The starting design was a 64-residue helical minibinder that rested its second and third helices against strands and loops of a bacterial dUTP diphosphatase.

Target sequence: MSDLTTLTIRFHPLHDDVAVPRRATEGSAGYDLAAYLRGGEARVATAGGVTPRPAAVSDGEWRVTLEPGERALIPLGFKAQLPSGFEAQVRPRSGTSFRKGLEIPNAPGTIDADFPDEWMVIVRNGTDAPMHITHGERIAQVVFARYAVLEWERAEVAVSTDRVGGFGST

Starting binder sequence: MREKMRNAGFSEEVIEIFLLIYDYYSDKYKDDKERERMIVLMAKGFNVSEEEVREMFRLYKEAQ

Computed backbone of the complex, before any changes:
């Protein structure tokens, strides 16, 4: 078992029933992101502009329906603050991309440590049929990465080998 | 308004992402400092330059 340093992310649920994101498996880098649509809405881009699309109850579940090609801004129901020196990268889930055709058109999207608002995911219905997004459905994943802040120095750089870029030379 | 952005060379995908973000956030960040912060956040979230985001704001306002 490899030891990873555990760091703390501050998690501010906006509703009583928002669960902390969980890793898909113990070895996964990604945490699943679930739509929060109970009594809520998505914002949907249509030919006529951006409009709220309230979730409706169907078969006991809150759902928003996206027509083919529609893009929507989906709330996740929480705010979060990352440790300094980290960023969050939002990515598609592989199963959702393959089976359902739900796309994340701006992947990888970066969320900074100090982003002050509710986390949202932009999705697209990449299929030719209407698609339901259900409350609690895992629609994306997030991976956290440490980054470096560097100073650039203008200088001559050493060539790693005399044979860079050549065939048959020397 | 979409047509202006297409003519400026923005893809339909970028245009719709911009419209979604503008619709949701425009009323939340009304002073100039917070709007500048939003431009930076939008550029990072959409893998576009801040200059491109500012151009889309300009075109949006011209179409009003």
């Amino acid at each position: 078992m490899s030891d990873l340093t555990t760091l703390t992310i501050r998690f501010h649920p906006l509703h009583d029933d928002v669960a902390v994101p969980r890793r898909a498996t113990e070895g996964s880098a990604g945490y699943d992101l679930a739509a929060y649509l109970r009594g809520g809405e998505a914002r949907v881009a249509t030919a006529g502009g951006v409009t709220p699309r309230p979730a409706a109850v169907s078969d006991g579940e809150w759902r928003v329906t996206l027509e083919p090609g529609e893009r929507a801004l989906i709330p996740l129901g929480f705010k979060a603050q990352l440790p300094s020196g980290f960023e969050a990268q939002v990515r598609p889930r592989s199963g959702t991309s393959f089976r359902k055709g739900l796309e994340i058109p701006n992947a990888p999207g970066t969320i900074d440590a100090d982003f002050p608002d509710e986390w949202m995911v932009i999705v697209r219905n990449g299929t030719d049929a209407p698609m339901h997004i259900t409350h609690g459905e895992r629609i994306a994943q997030v991976v956290f990465a440490r980054y470096a802040v560097l100073e650039w120095e203008r200088a001559e750089v050493a060539v790693s080998t005399d044979r860079v870029g050549g065939f048959g030379s020397t | 308004m979409r047509e202006k952005m297409r003519n400026a060379g923005f893809s339909e995908e970028v245009i719709e992402i911009f419209l979604l973000i503008y619709d949701y956030y425009s009323d939340k960040y009304k002073d100039d400092k917070e709007r500048e912060r939003m431009i930076v956040l939008m550029a990072k979230g959409f893998n576009v330059s801040e200059e491109e985001v500012r151009e889309m704001f300009r075109l949006y306002k011209e179409a009003q």

On helix 2, L20 sat among target residues R43, V44, A45, V50, R71, A72 and I122, while I17 met target P105 and I122. Binder E16 and D23 formed salt bridges with target R71 and R43, respectively. Helix 3 set L41 against target F115 and K44 against target D112. All structures and binding outcomes here were predicted in silico, not measured.

## E13K+I17H+N47V

Computed binding went down with E13K+I17H+N47V, and the mutant could not be placed reliably. Binder E13 had lain against target R71, so lysine may have introduced charge repulsion, although the mutations at neighboring I17 and loop residue N47 could also have contributed.

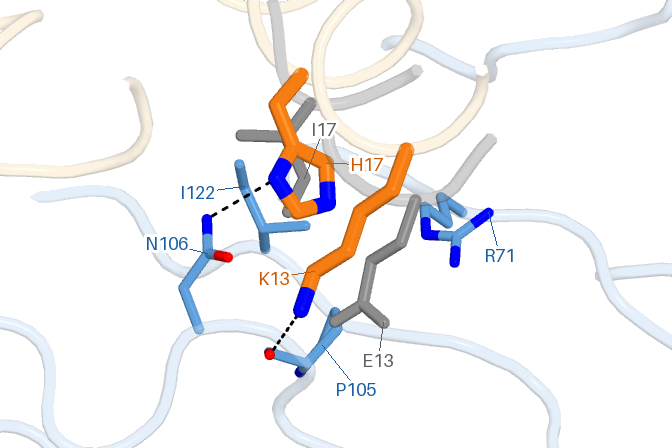
Binder mutations I17H and E13K, with old side chains in gray, new ones in orange, and target R71, P105, N106 and I122 in blue. Here and below, any dashes link polar atoms that lie close in one sampled model; the text counts only contacts that most of the models share.

## I17L

I17L underperformed the starting design in silico, leaving no dependable binding mode. Leucine is about as hydrophobic as isoleucine but branches farther from the backbone, which suggested that shape mattered against target P105 and I122.

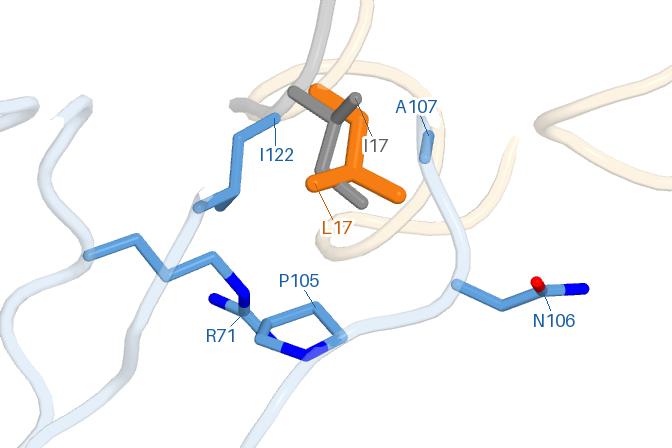
I17L near target P105, N106 and I122.

## L41M

L41M was computed to be favorable, and this mutant became the current lead. Both side chains reached from helix 3 to target F115. Flexible methionine may have fitted the aromatic ring better, but the contacts alone did not explain the gain.

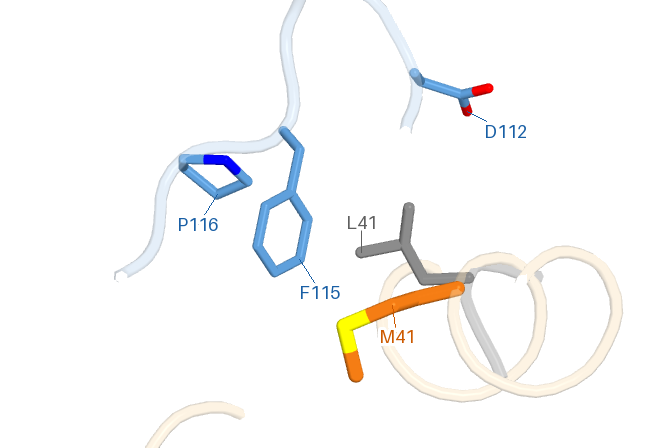
L41M beside target D112, F115 and P116.

## Y24Q

Y24Q left computed binding about level and was not kept. Glutamine preserved the tyrosine's packing on target L73 and M120 and added a hydrogen bond to target R43, perhaps offsetting the loss of the ring.

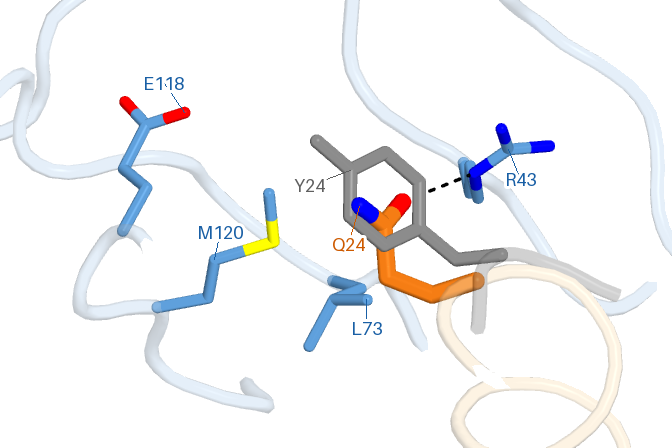
Y24Q with target R43, L73 and M120.

## Y24Q+G45N

The Y24Q+G45N mutant roughly matched the current lead in silico and was set aside. On helix 3, G45 had made a backbone hydrogen bond to target N106. Asparagine instead lay along target A107 to T110 and bonded to the backbone of G109 and T110, possibly gaining no more than it cost to strip water from its amide.

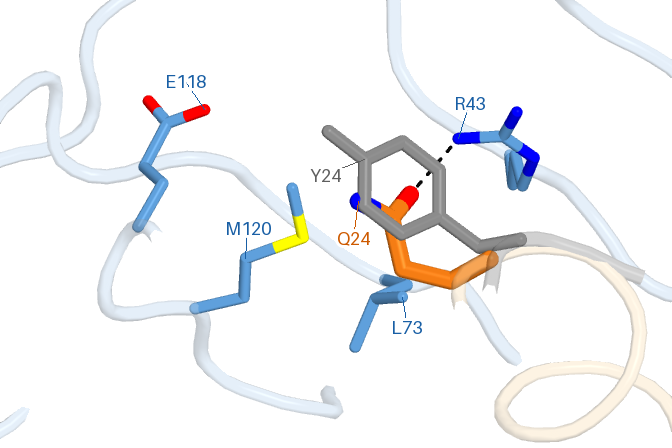
Y24Q from the double mutant, near target R43, L73 and M120.

## E13D+E16F+Y24Q

E13D+E16F+Y24Q was computed to be about neutral, so the current lead stood. Binder F16 gave up the glutamate's salt bridge with target R71 and leaned on target A45, T46 and R71, while binder D13 took over the charge pairing. These changes may have balanced out.

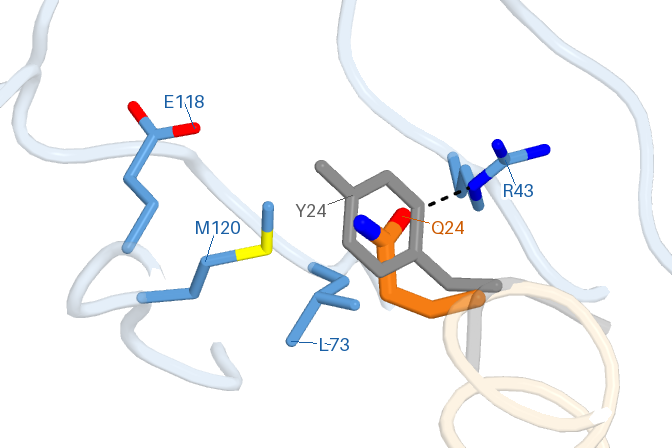
Y24Q from the triple mutant, near target R43, L73 and M120.

## L20K+N47Y

Computed binding fell sharply with L20K+N47Y, and no reliable complex emerged. Binder N47 had only grazed target P108, whereas L20 had been surrounded by target strand residues. Burying a charge at position 20 was therefore the likelier cause.

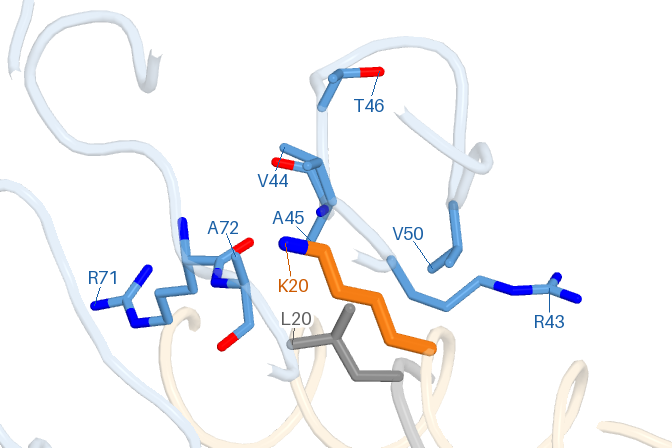
L20K, overlaid on the earlier design's pose, among target R43, A45, V50 and R71.

## Y29M

Y29M made little difference in silico and was not retained. This binder loop position lost its hydrogen bond to target D117 and found no lasting replacement, suggesting that the bond was dispensable.

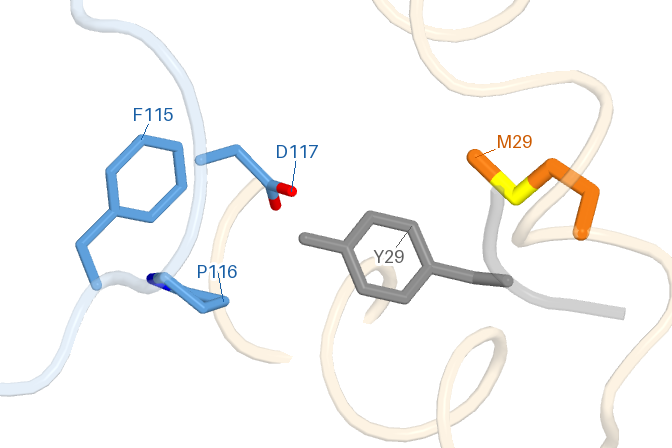
Y29M near target F115, P116 and D117.

## I17H

On its own, I17H was computed to be unfavorable. Histidine still touched target P105 and I122 and added a hydrogen bond to target R71, but binder E13 lost contact with P105. A flat, polar ring apparently suited this site less well than isoleucine.

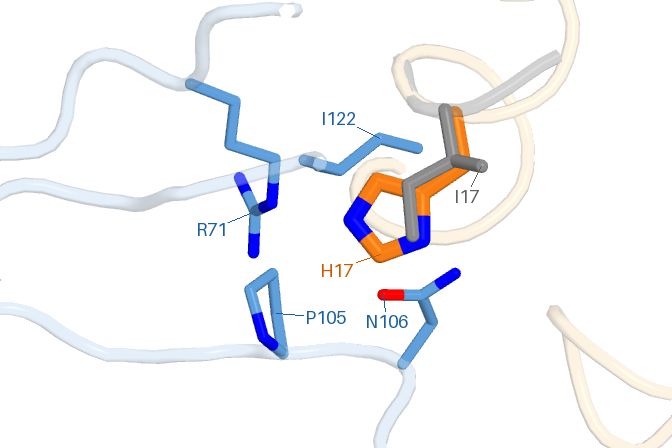
I17H beside target R71, P105, N106 and I122.

## L20Q

L20Q underperformed by a wide margin in silico, and its position on the target became uncertain. Even an uncharged polar side chain was thus a poor substitute, consistent with a need for hydrophobic packing among target V44, A45, V50 and A72.

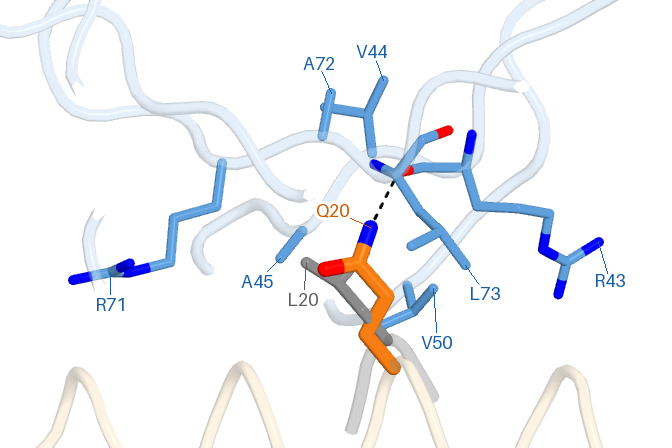
L20Q among target R43, V44, A45, V50 and R71.

## I17V+F46R

With I17V+F46R, computed binding held about steady, and neither mutation was carried forward. Binder V17 kept contact with target I122 but not P105, and R46 reached target P108, where F46 had lacked a stable partner in the current lead. Valine shares isoleucine's branching at the beta carbon, which may explain why it was tolerated, although R46 could have masked a loss.

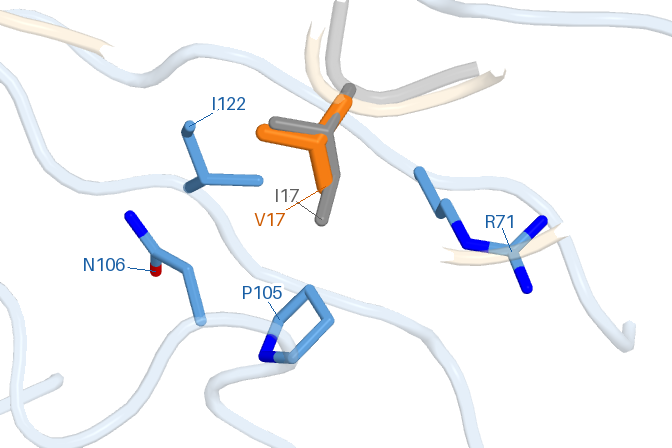
I17V near target P105, N106 and I122.

## D23K+F46V

D23K+F46V far outperformed the current lead in silico and replaced it. Binder K23 stayed against target V50 but lost the aspartate's salt bridge to target R43, which paired with binder D27 instead. On helix 3, V46 packed against target I122 and made a backbone hydrogen bond to target N106. Elsewhere, binder M38 gained contact with target F115, and binder E16 lost its salt bridge. The interface seemed to have resettled, and neither mutation could be credited alone.

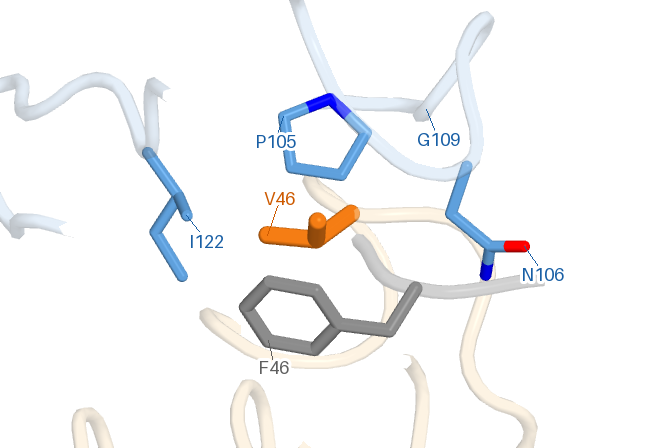
F46V beside target P105, N106, G109 and I122.

## E13D+E16F+V46F

Computed binding went up with E13D+E16F+V46F, making this mutant the current lead. Binder D13 formed a salt bridge with target R71, and F16 covered target A45, T46 and R71. The restored F46 kept the backbone bond to target N106 and spread across target M120, V121 and I122. Because E13D+E16F had been neutral alongside Y24Q, the gain may have depended on the surrounding sequence or on the wider packing of F46.

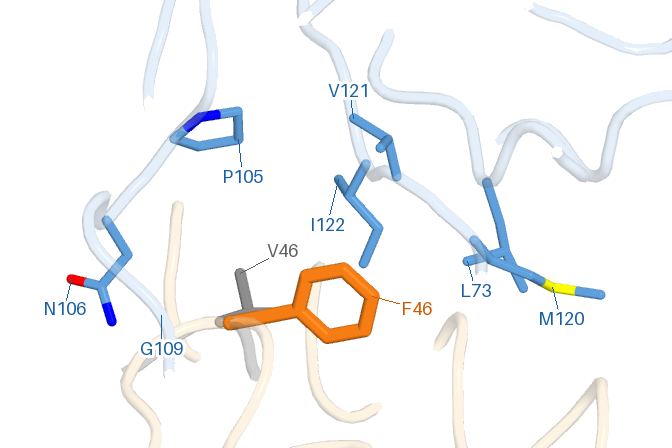
V46F with target N106, M120, V121 and I122.

## I17K+M42W+K44R

I17K+M42W+K44R was computed to be strongly unfavorable and gave no trustworthy pose. Lysine brought a charge to where I17 had met target I122, tryptophan may have crowded target F115 and M120, and arginine may have disturbed the fit of K44 against target T110 and D112. Their effects could not be separated.

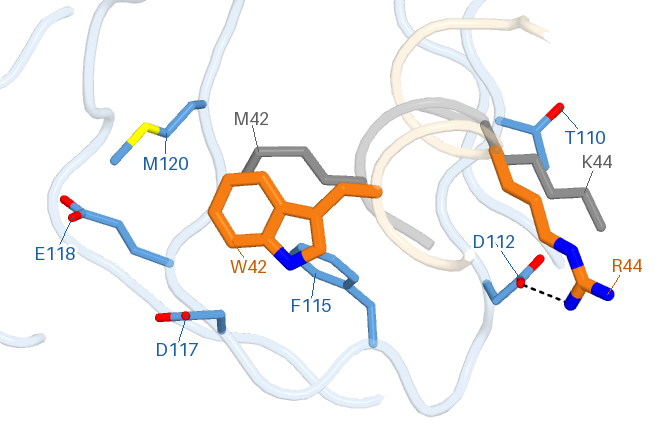
K44R and M42W near target T110, D112, F115 and M120.

## E12I+F16Y+F46K

A steep drop in computed binding followed E12I+F16Y+F46K, with no well-defined complex. Binder E12 had scarcely reached target R71, and F16Y added only a hydroxyl. The most plausible cause was therefore F46K, which put a charge against hydrophobic target M120, V121 and I122, though it was not tested alone.

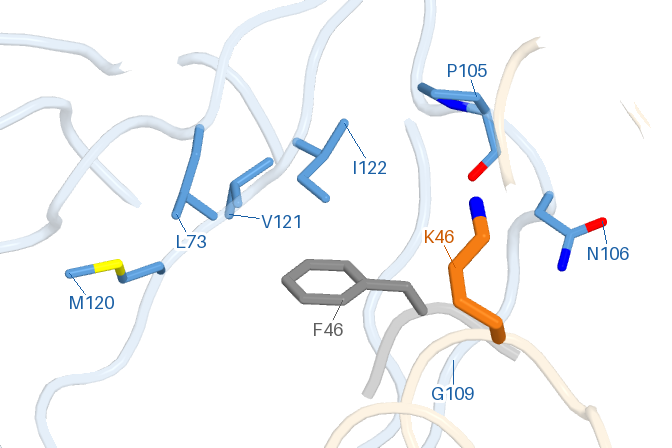
F46K, overlaid on the earlier design's pose, near target M120, V121 and I122.

## M42Q

M42Q performed much like the current lead in silico and was not adopted. Glutamine remained against target F115 but lost target M120, suggesting that this helix 3 position could accept a polar side chain of similar length.

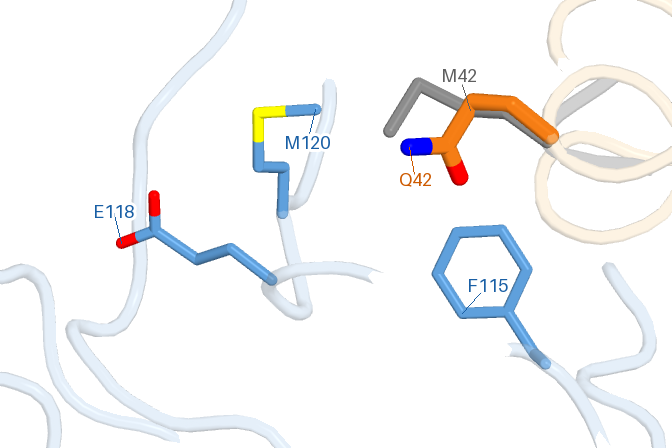
M42Q beside target F115, E118 and M120.

## D13A

D13A sent computed binding far down. Alanine could not form the salt bridge with target R71 and only brushed target P105. This single mutation pointed to the charge pair as a major support, perhaps because binder position 16 no longer offered a second acid.

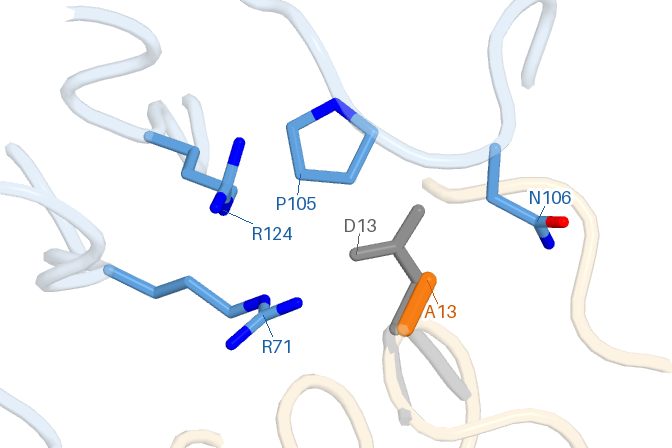
D13A near target R71, P105, N106 and R124.

## The final design and the target's preferences

The best design overall came from the E13D+E16F+V46F mutant. With position 46 back to phenylalanine, it differed from the start by E13D+E16F+D23K+L41M. It far outperformed the starting design in silico, and its interface was predicted with confidence.

Final binder sequence: MREKMRNAGFSEDVIFIFLLIYKYYSDKYKDDKERERMIVMMAKGFNVSEEEVREMFRLYKEAQ

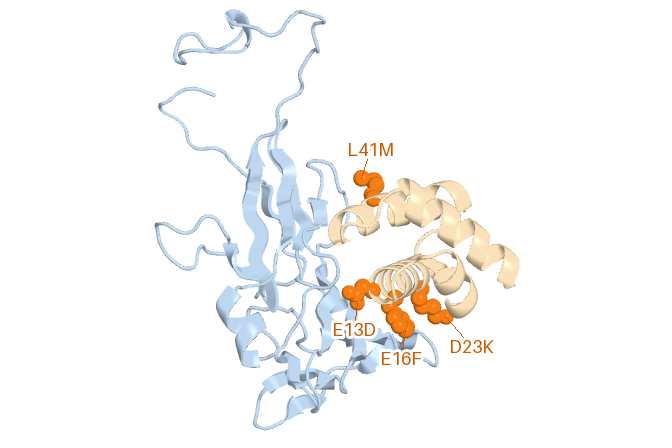
The final complex, with the target in pale blue, the binder in pale orange and side chains that differ from the start as orange spheres.

On binder helix 2, the predictions favored leucine at position 20 against the target strands, a beta-branched hydrophobic residue at 17 against target I122, and an acid at 13 to pair with target R71. Binder F16 and K23 were favored only as parts of combinations. On helix 3, they favored methionine at 41 against target F115 and, in the later designs, a hydrophobic residue at 46 near target I122, with backbone hydrogen bonds to target N106 and T110 accompanying the final fit.

Binder positions 24, 29, 42 and 45 tolerated the substitutions tried, but extra hydrogen bonds did not by themselves raise computed binding. The predictions argued against polar or charged residues at 20, leucine or histidine at 17, and removal of the acid at 13. Less certainly, they also argued against lysine at 13, 17 or 46.